The target is the ribonuclease VapC from Bacteroidota.

Target sequence: MKKYLLDTNICIYYLNGKFSLDTKIEEIGLDNCFVSEITIAELKFGAENSLYVERNRQVVSSFQSKIQIIPIFGALDFYAKEKSRLRKSGISVDEFDLLIGATAVTNGLIMVTNNQSHFRVIDNIEIADWTVKV

Starting nanobody, numbered sequentially along the chain: EVQLVESGGGLVQAGGSLRLSCAASGFTVSSYMMGWYRQAPGKQRVVVASITTDGDARYPDSVKGRFTISRDNAKNTVYLQMNSLKPEDTAVYYCAKTDFFLSYSDHWGQGTQVTVSS

In silico complex, binder last:
């Protein structure tokens, strides 16, 4: 059974009921979907910086209690090697994207994103985009 | 289709006022949470007002007390009253359907330019 790591934007779309992601995740099974703790940090920051802080905190807390969360610690060796490789090649990658992508690779997960170019440069990454219509 | 047509922008001196209008078609504004957003040159689009279906309006600190969102359900129109305008308010203004969660929106009109001179 394939297992997936959802990037932060995909989580935002899902929580707003966009792109039929509720149907897609129901098909895949929530037990096969994971997020990085970096994604949880980004969602928590978004809630604190929002117009509806209390409600957004509740949405993030509820999501956090249902989704499987992967710590970044196990991905740090891969992250460091990959960052060095990309820097030597003159390629710039957002730090959080690199940490999330490294988590996907080291845990054998398919990276789900609508920003494929952000992750494509990472060695051994497998990418899916659930926001495109088939 | 969903269409949003913003109007009422223009050039105004600092301290002045403008009222923006957003004519909506393809949906009923009273059935959705609505928001106003702005985008200054080279910057990200940010929310400056939202209003829930039951009338709870909220604003970021940068405009609180100066901006007021409202809607006229009979005209299917959303308004933004902007008072005590500052040069920092210069931006293209957009209305949109919005959501509680992180002020998400995925439908945009062309926007209306507001320019505040010092």
């Amino acid at each position: 059974m394939k297992k997936y790591l959802l990037d932060t934007n995909i989580c935002i779309y899902y929580l707003n009921g966009k792109f039929s992601l509720d149907t897609k995740i129901e098909e895949i099974g929530l037990d096969n979907c994971f997020v990085s703790e970096i994604t949880i940090a980004e969602l928590k920051f978004g809630a604190e910086n929002s117009l509806y802080v209390e409600r957004n905190r509740q949405v993030v807390s509820s999501f956090q209690s249902k989704i499987q969360i992967i710590p970044i610690f196990g991905a740090l060796d891969f992250y460091a090697k990959e960052k060095s490789r990309l820097r030597k090649s003159g390629i710039s990658v957002d730090e959080f994207d690199l940490l999330i992508g490294a988590t996907a690779v080291t845990n054998g997960l398919i990276m789900v994103t609508n920003n494929q170019s952000h992750f494509r440069v990472i060695d051994n990454i497998e990418i899916a985009d659930w926001t495109v219509k088939v | 289709e969903v269409q949003l047509v913003e109007s009422g922008g223009g050039l105004v001196q600092a301290g002045g006022s403008l009222r923006l209008s957003c004519a909506a078609s393809g949906f009923t504004v009273s059935s959705y949470m609505m928001g106003w957003y702005r985008q200054a040159p080279g910057k990200q689009r940010v929310v400056v007002a939202s209003i829930t279906t039951d009338g709870d309006a909220r604003y970021p600190d940068s405009v609180k007390g100066r901006f007021t969102i409202s809607r006229d359900n009979a005209k299917n129109t959303v308004y933004l009253q902007m008072n005590s305008l500052k040069p920092e308010d210069t931006a293209v203004y957009y209305c949109a359907k919005t959501d509680f969660f992180l002020s998400y929106s995925d439908h945009w009109g062309q926007g209306t330019q507001v320019t505040v001179s010092s």

Nothing here is measured in a lab: the structures come from a prediction model, and each effect is judged by how that model scores the interface.

## Trial 1: F101T

The substitution F101T, in the binder's CDR3, ranks far worse than the starting design. The phenylalanine sits against target residues I12, L15, L43, N56, V59 and V60, a mostly hydrophobic patch formed by helices. With threonine, the model cannot place the binder with confidence. A small, polar side chain probably leaves too much of that patch uncovered, and the starting design remains the incumbent, the best so far.

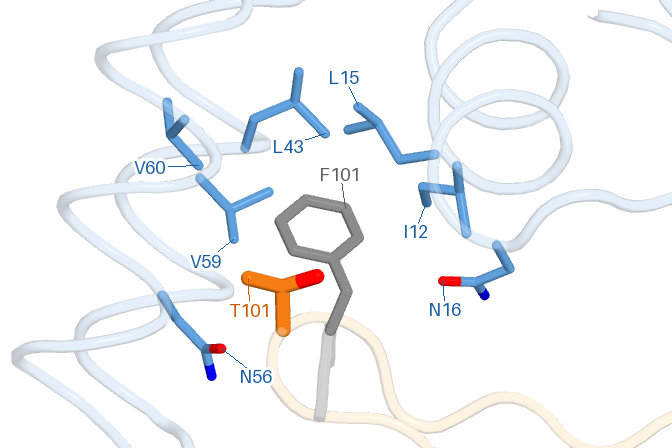
F101T, with the old side chain in gray, the new one in orange, and target residues I12, L15, N16, L43, N56, V59 and V60 in blue. The close-ups each come from a single predicted structure, whose polar contacts are dashed; only those that persist from model to model count as bonds in the text.

## Trial 2: Y104P

Further along CDR3, Y104P is predicted to be very harmful and is dropped. The tyrosine rests against target Y13, whereas the proline variant has no reliable docking arrangement. Proline both removes an aromatic ring and constrains the backbone, so the cause could be lost packing, a distorted loop or both.

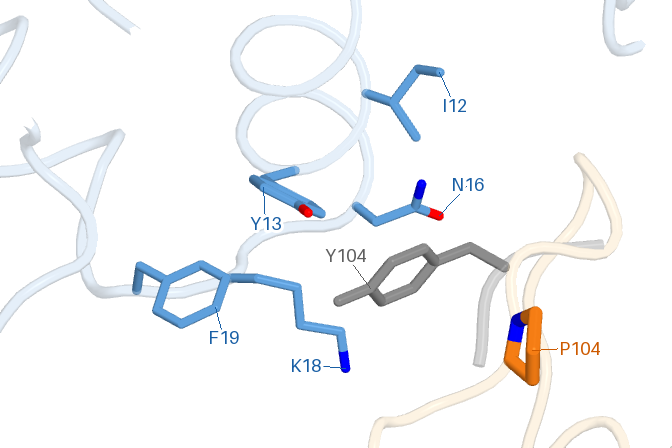
Y104P, with the variant laid onto the earlier design's pose beside target I12, Y13, N16, K18 and F19.

## Trial 3: S103Q

The predicted effect of S103Q, also in CDR3, is positive. Serine has no consistent partner on the target, while glutamine hydrogen bonds to the backbone of target L51 and lies against target Y52. A longer side chain that is still neutral and polar seems to suit this target loop. The variant becomes the incumbent.

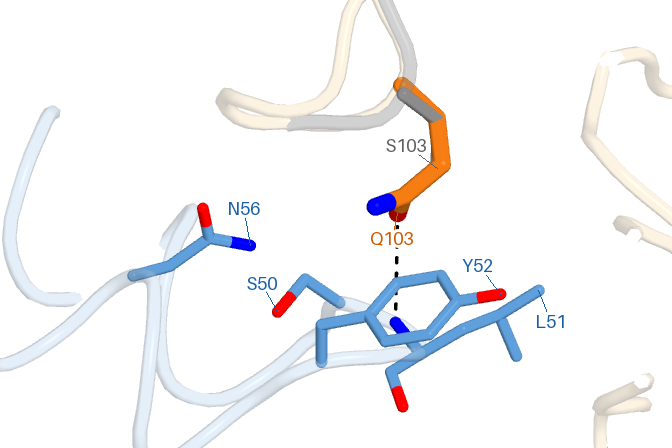
S103Q with target S50, L51, Y52 and N56.

## Trial 4: Q103I

At the same position, Q103I is far inferior to the incumbent by the score. Isoleucine gives up the contacts with target L51 and Y52 and meets target I12 and Y13 instead. Binder F100 gains a backbone hydrogen bond to target N56, but binder L102 loses its packing against target I12 and N56. The branched, nonpolar side chain appears to reseat CDR3 unfavorably, so Q103 stays.

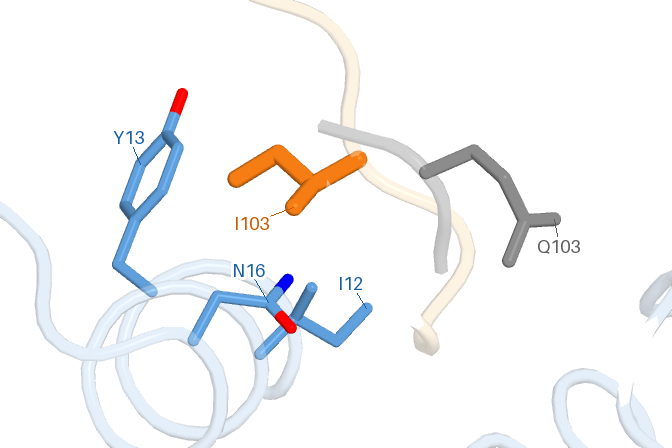
Q103I, with the old binder laid onto the new pose near target I12, Y13 and N16.

## Trial 5: Q103L

Q103L ranks worse than the incumbent and is not kept. Leucine stays against target L51 and Y52, but its side chain cannot make glutamine's hydrogen bond to the L51 backbone. Binder K97 also comes close to target K18, bringing two positive charges together. Either change could account for the decline.

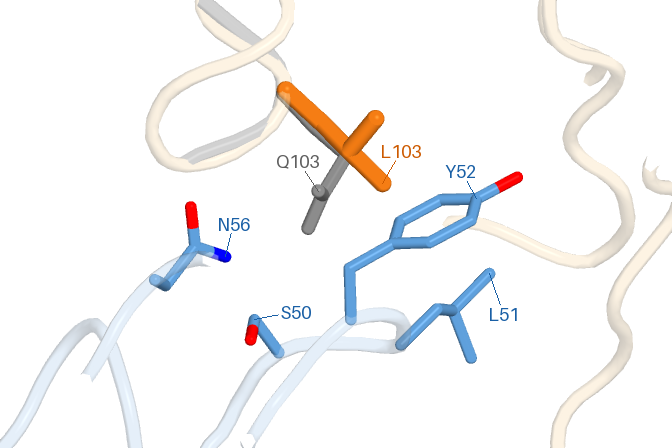
Q103L beside target S50, L51, Y52 and N56.

## Trial 6: F100L/L102D

The CDR3 pair F100L/L102D is predicted to weaken binding greatly. Where binder F100 leans on target R55, the new leucine meets target L15, N16 and V59, with backbone hydrogen bonds to N16 and N56. Binder L102 covers target I12, G46 and N56, but aspartate instead hydrogen bonds to the backbone of target L51.

The neighbors shift too. Binder D99 loses its salt bridge to target K18, and binder F101 trades target V59 and a backbone hydrogen bond to N16 for G46 and A47. Replacing a packed leucine with a charge is a plausible cause, though this trial cannot separate the substitutions. Neither is carried forward.

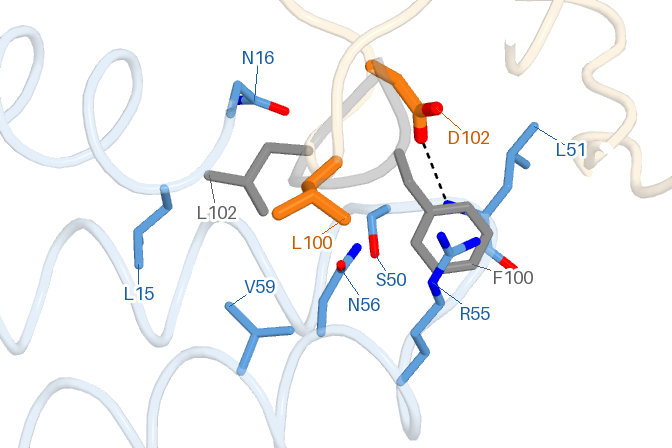
F100L/L102D with target L15, N16, S50, L51, R55, N56 and V59.

## Trial 7: Y59L

In CDR2, Y59L has a strongly negative predicted effect, leaving the incumbent in place. The tyrosine only grazes target L51, yet the leucine variant cannot be docked confidently. So slight a contact does not explain the result; the ring may instead support the nanobody's own structure.

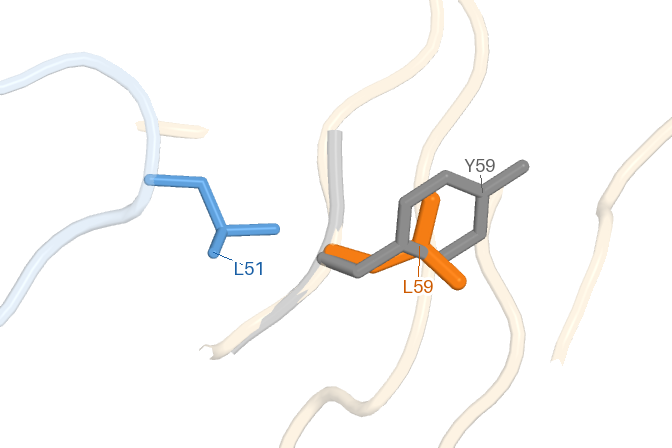
Y59L, with the variant laid onto the earlier design's pose next to target L51.

## Trial 8: F101L

Back in CDR3, F101L ranks far worse than the incumbent. Leucine keeps target I12 and N56 and adds G46, but misses L15, L43, V59 and V60 and loses the backbone hydrogen bond to N16. Binder L102 also stops packing against target N56. Hydrophobicity alone seems insufficient here without the reach and shape of the phenyl ring, so F101 is retained.

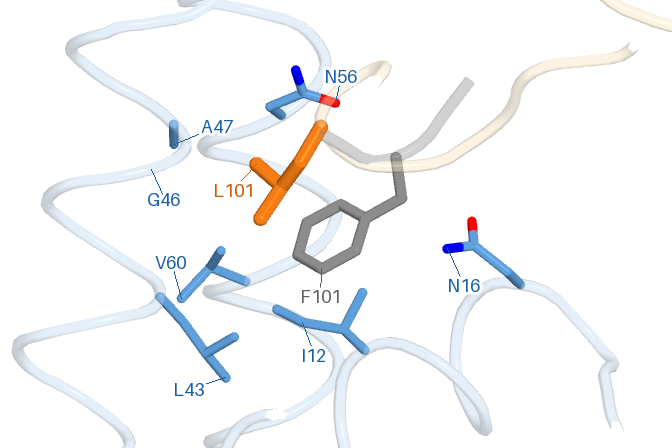
F101L among target I12, N16, L43, G46, A47, N56 and V60.

## Trial 9: L102N

One position along, L102N is predicted to be highly harmful and is set aside. Asparagine leaves the leucine's site on target I12, G46 and N56 for target L51 and Y52. Binder F101 shifts toward target G46 and A47, losing L15 and its backbone hydrogen bond to N16. The salt bridge from binder D99 to target K18 breaks, although binder F100 gains a backbone hydrogen bond to target N56. Leucine's nonpolar bulk probably helps hold the whole loop in register.

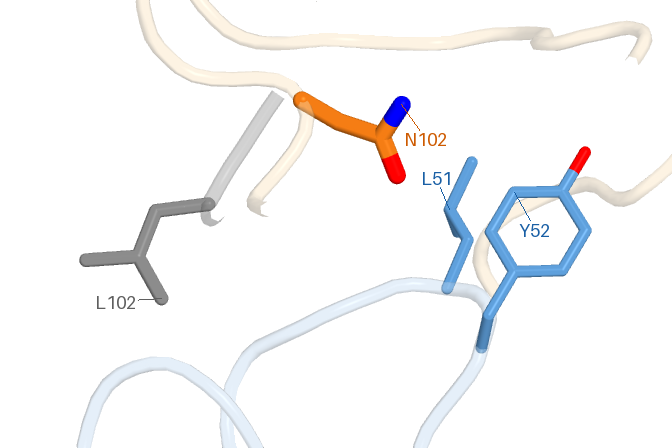
L102N, with the old binder laid onto the new pose beside target L51 and Y52.

## Trial 10: L102A

By the score, L102A is far inferior to the incumbent. Alanine makes no lasting contact with the target. Binder F100 picks up target N56 and V59, and binder F101 picks up target G46, but the packing against target L15, the backbone hydrogen bond to N16 and the salt bridge to K18 disappear again. Since alanine is also nonpolar, size appears to matter as well as chemistry. L102 stays.

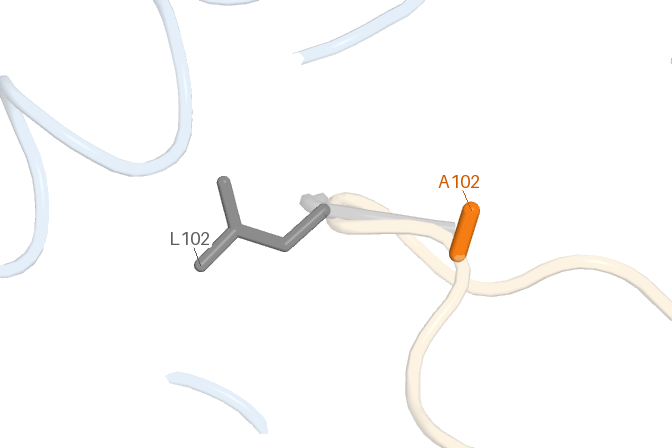
L102A, with the old binder laid onto the new pose and no target residue close enough to draw.

## Trial 11: F100P

The CDR3 substitution F100P is predicted to strengthen binding. Phenylalanine's packing against target R55 gives way to a light brush with target N16 and N56. These contacts do not explain the gain, though removing a bulky ring may let the loop settle more easily. The new incumbent carries P100 and Q103.

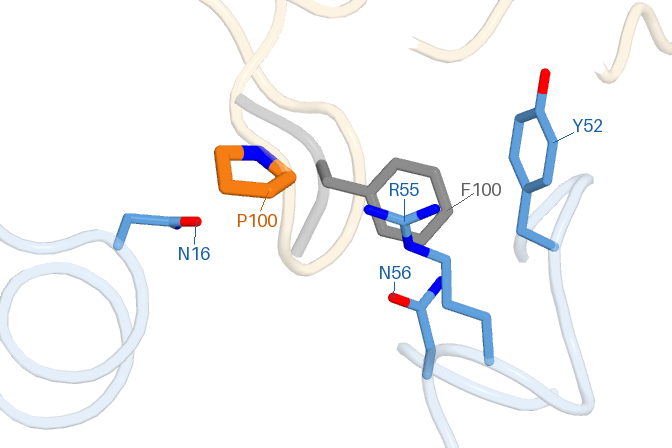
F100P with target N16, Y52, R55 and N56.

## Trial 12: M33F/P100N

Changing CDR1 and CDR3 together, M33F/P100N ranks better than the incumbent. Binder M33 lies against target Y52, whereas phenylalanine there has no consistent target contact. Asparagine at binder position 100, like proline, only skims target N16 and N56.

Elsewhere, binder S50 gains a hydrogen bond to target Y52, and binder F101 loses contact with target I12. The benefit may therefore be indirect, and it cannot be assigned to either substitution alone. Both join the incumbent.

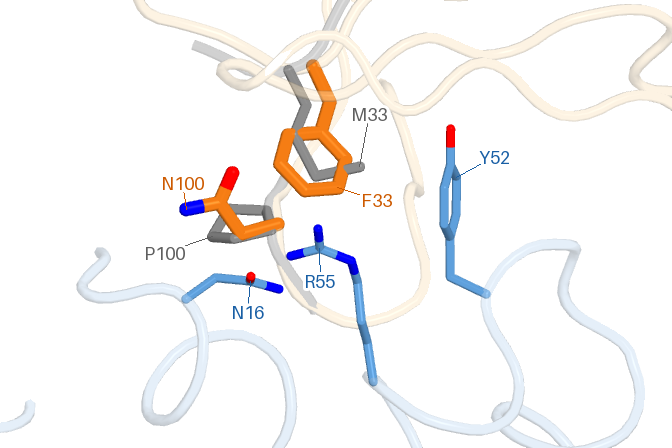
M33F/P100N with target N16, Y52 and R55.

## Trial 13: Q103W/Y104V

The predicted effect of Q103W/Y104V, in CDR3, is strongly negative. In the current incumbent, binder Q103 lies against target Y52 and hydrogen bonds to target N56; tryptophan keeps only the packing. Binder Y104 now rests on target I12, which valine hardly reaches. Either loss could be responsible, and neither substitution is kept.

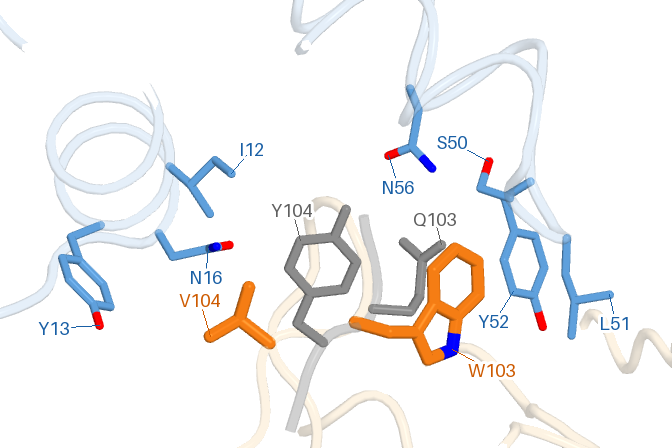
Q103W/Y104V with target I12, Y13, N16, S50, L51, Y52 and N56.

## Trial 14: D56Y/F101W

D56Y/F101W, spanning CDR2 and CDR3, ranks far worse and is discarded. Binder D56 meets target Y52 through packing and a backbone hydrogen bond, while binder F101 covers target L15, L43, N56, V59 and V60. With both enlarged, the model finds no convincing placement. Tryptophan may be too big for the patch, or tyrosine may disturb the surroundings of target Y52, but neither is tested alone.

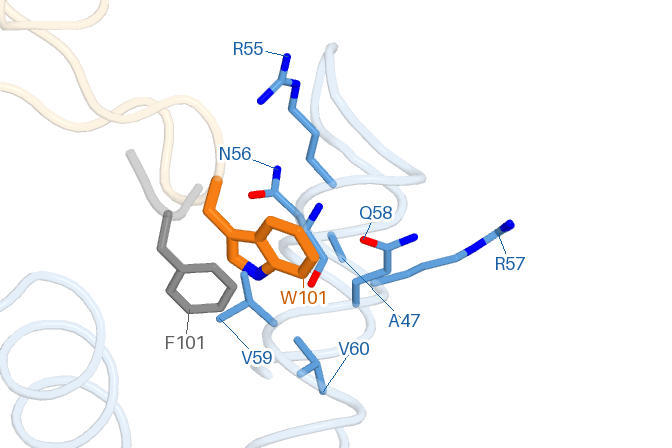
F101W, with the variant laid onto the earlier design's pose beside target A47, R55, N56, R57, Q58, V59 and V60.

## Trial 15: Q103E

In CDR3, Q103E is predicted to weaken binding sharply, so the incumbent stands. Glutamate keeps glutamine's contacts with target Y52 and N56, adding packing against L51 and hydrogen bonds to the L51 and Y52 backbone. Binder F101 regains target I12, and binder Y104 moves from target I12 to Y13.

The extra contacts evidently do not pay off. Partly burying a negative charge may cost more than the hydrogen bonds return, and binder K97 again approaches the like-charged target K18.

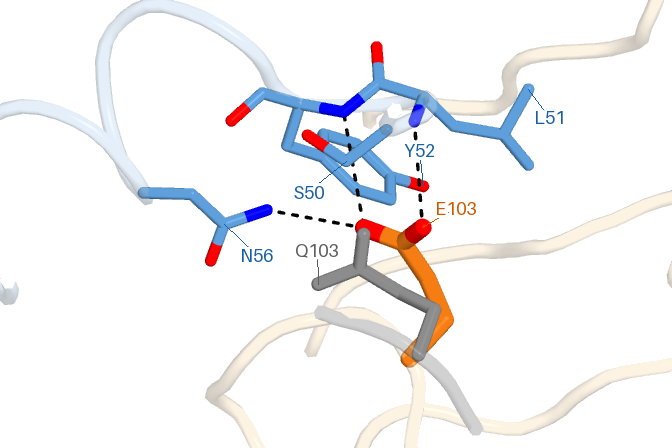
Q103E with target S50, L51, Y52 and N56.

## What this target wants

The best design overall comes from trial 12. It carries M33F/F100N/S103Q relative to the starting nanobody and ranks far better, with a confidently predicted interface.

Final sequence: EVQLVESGGGLVQAGGSLRLSCAASGFTVSSYFMGWYRQAPGKQRVVVASITTDGDARYPDSVKGRFTISRDNAKNTVYLQMNSLKPEDTAVYYCAKTDNFLQYSDHWGQGTQVTVSS

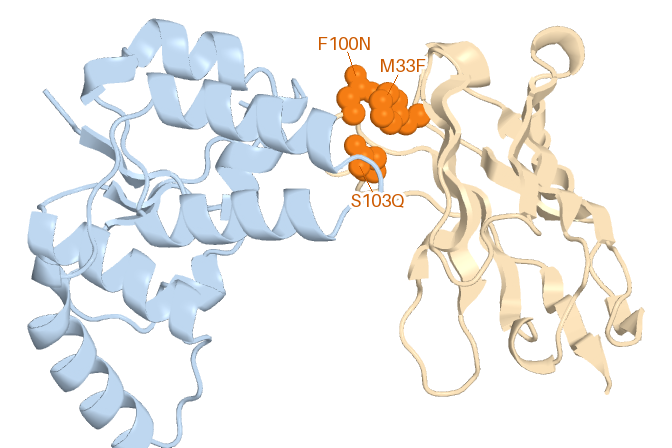
The whole final complex, with the target in pale blue, the binder in pale orange and the side chains that differ from the start as orange spheres.

The predictions favor a hydrophobic pair in CDR3 set against the target's helices. Binder F101 covers target L15, L43, V59 and V60, while binder L102 covers target I12, G46 and A47, and backbone hydrogen bonds tie the pair to target N16 and N56. Beside them, position 103 does best with neutral, polar glutamine. The aromatic binder Y104 rests on target I12, and the acidic binder D99 pairs with target K18. Position 100 needs no aromatic ring: proline is favored over phenylalanine, and asparagine does well alongside F33.

The other anchor in the model is the target's L51 and Y52 loop. Binder V47, R58 and P60 surround target L51, and binder S50, I51, T52, D56 and R58 hold target Y52, while binder D54 forms a salt bridge with target R55. None of these is varied alone, so their roles rest on the modelled structure.

The predictions argue against shrinking F101, making L102 small or polar, putting a hydrophobic or acidic side chain at 103, and introducing proline at 104. They also favor keeping binder Y59, despite how little of the target it touches.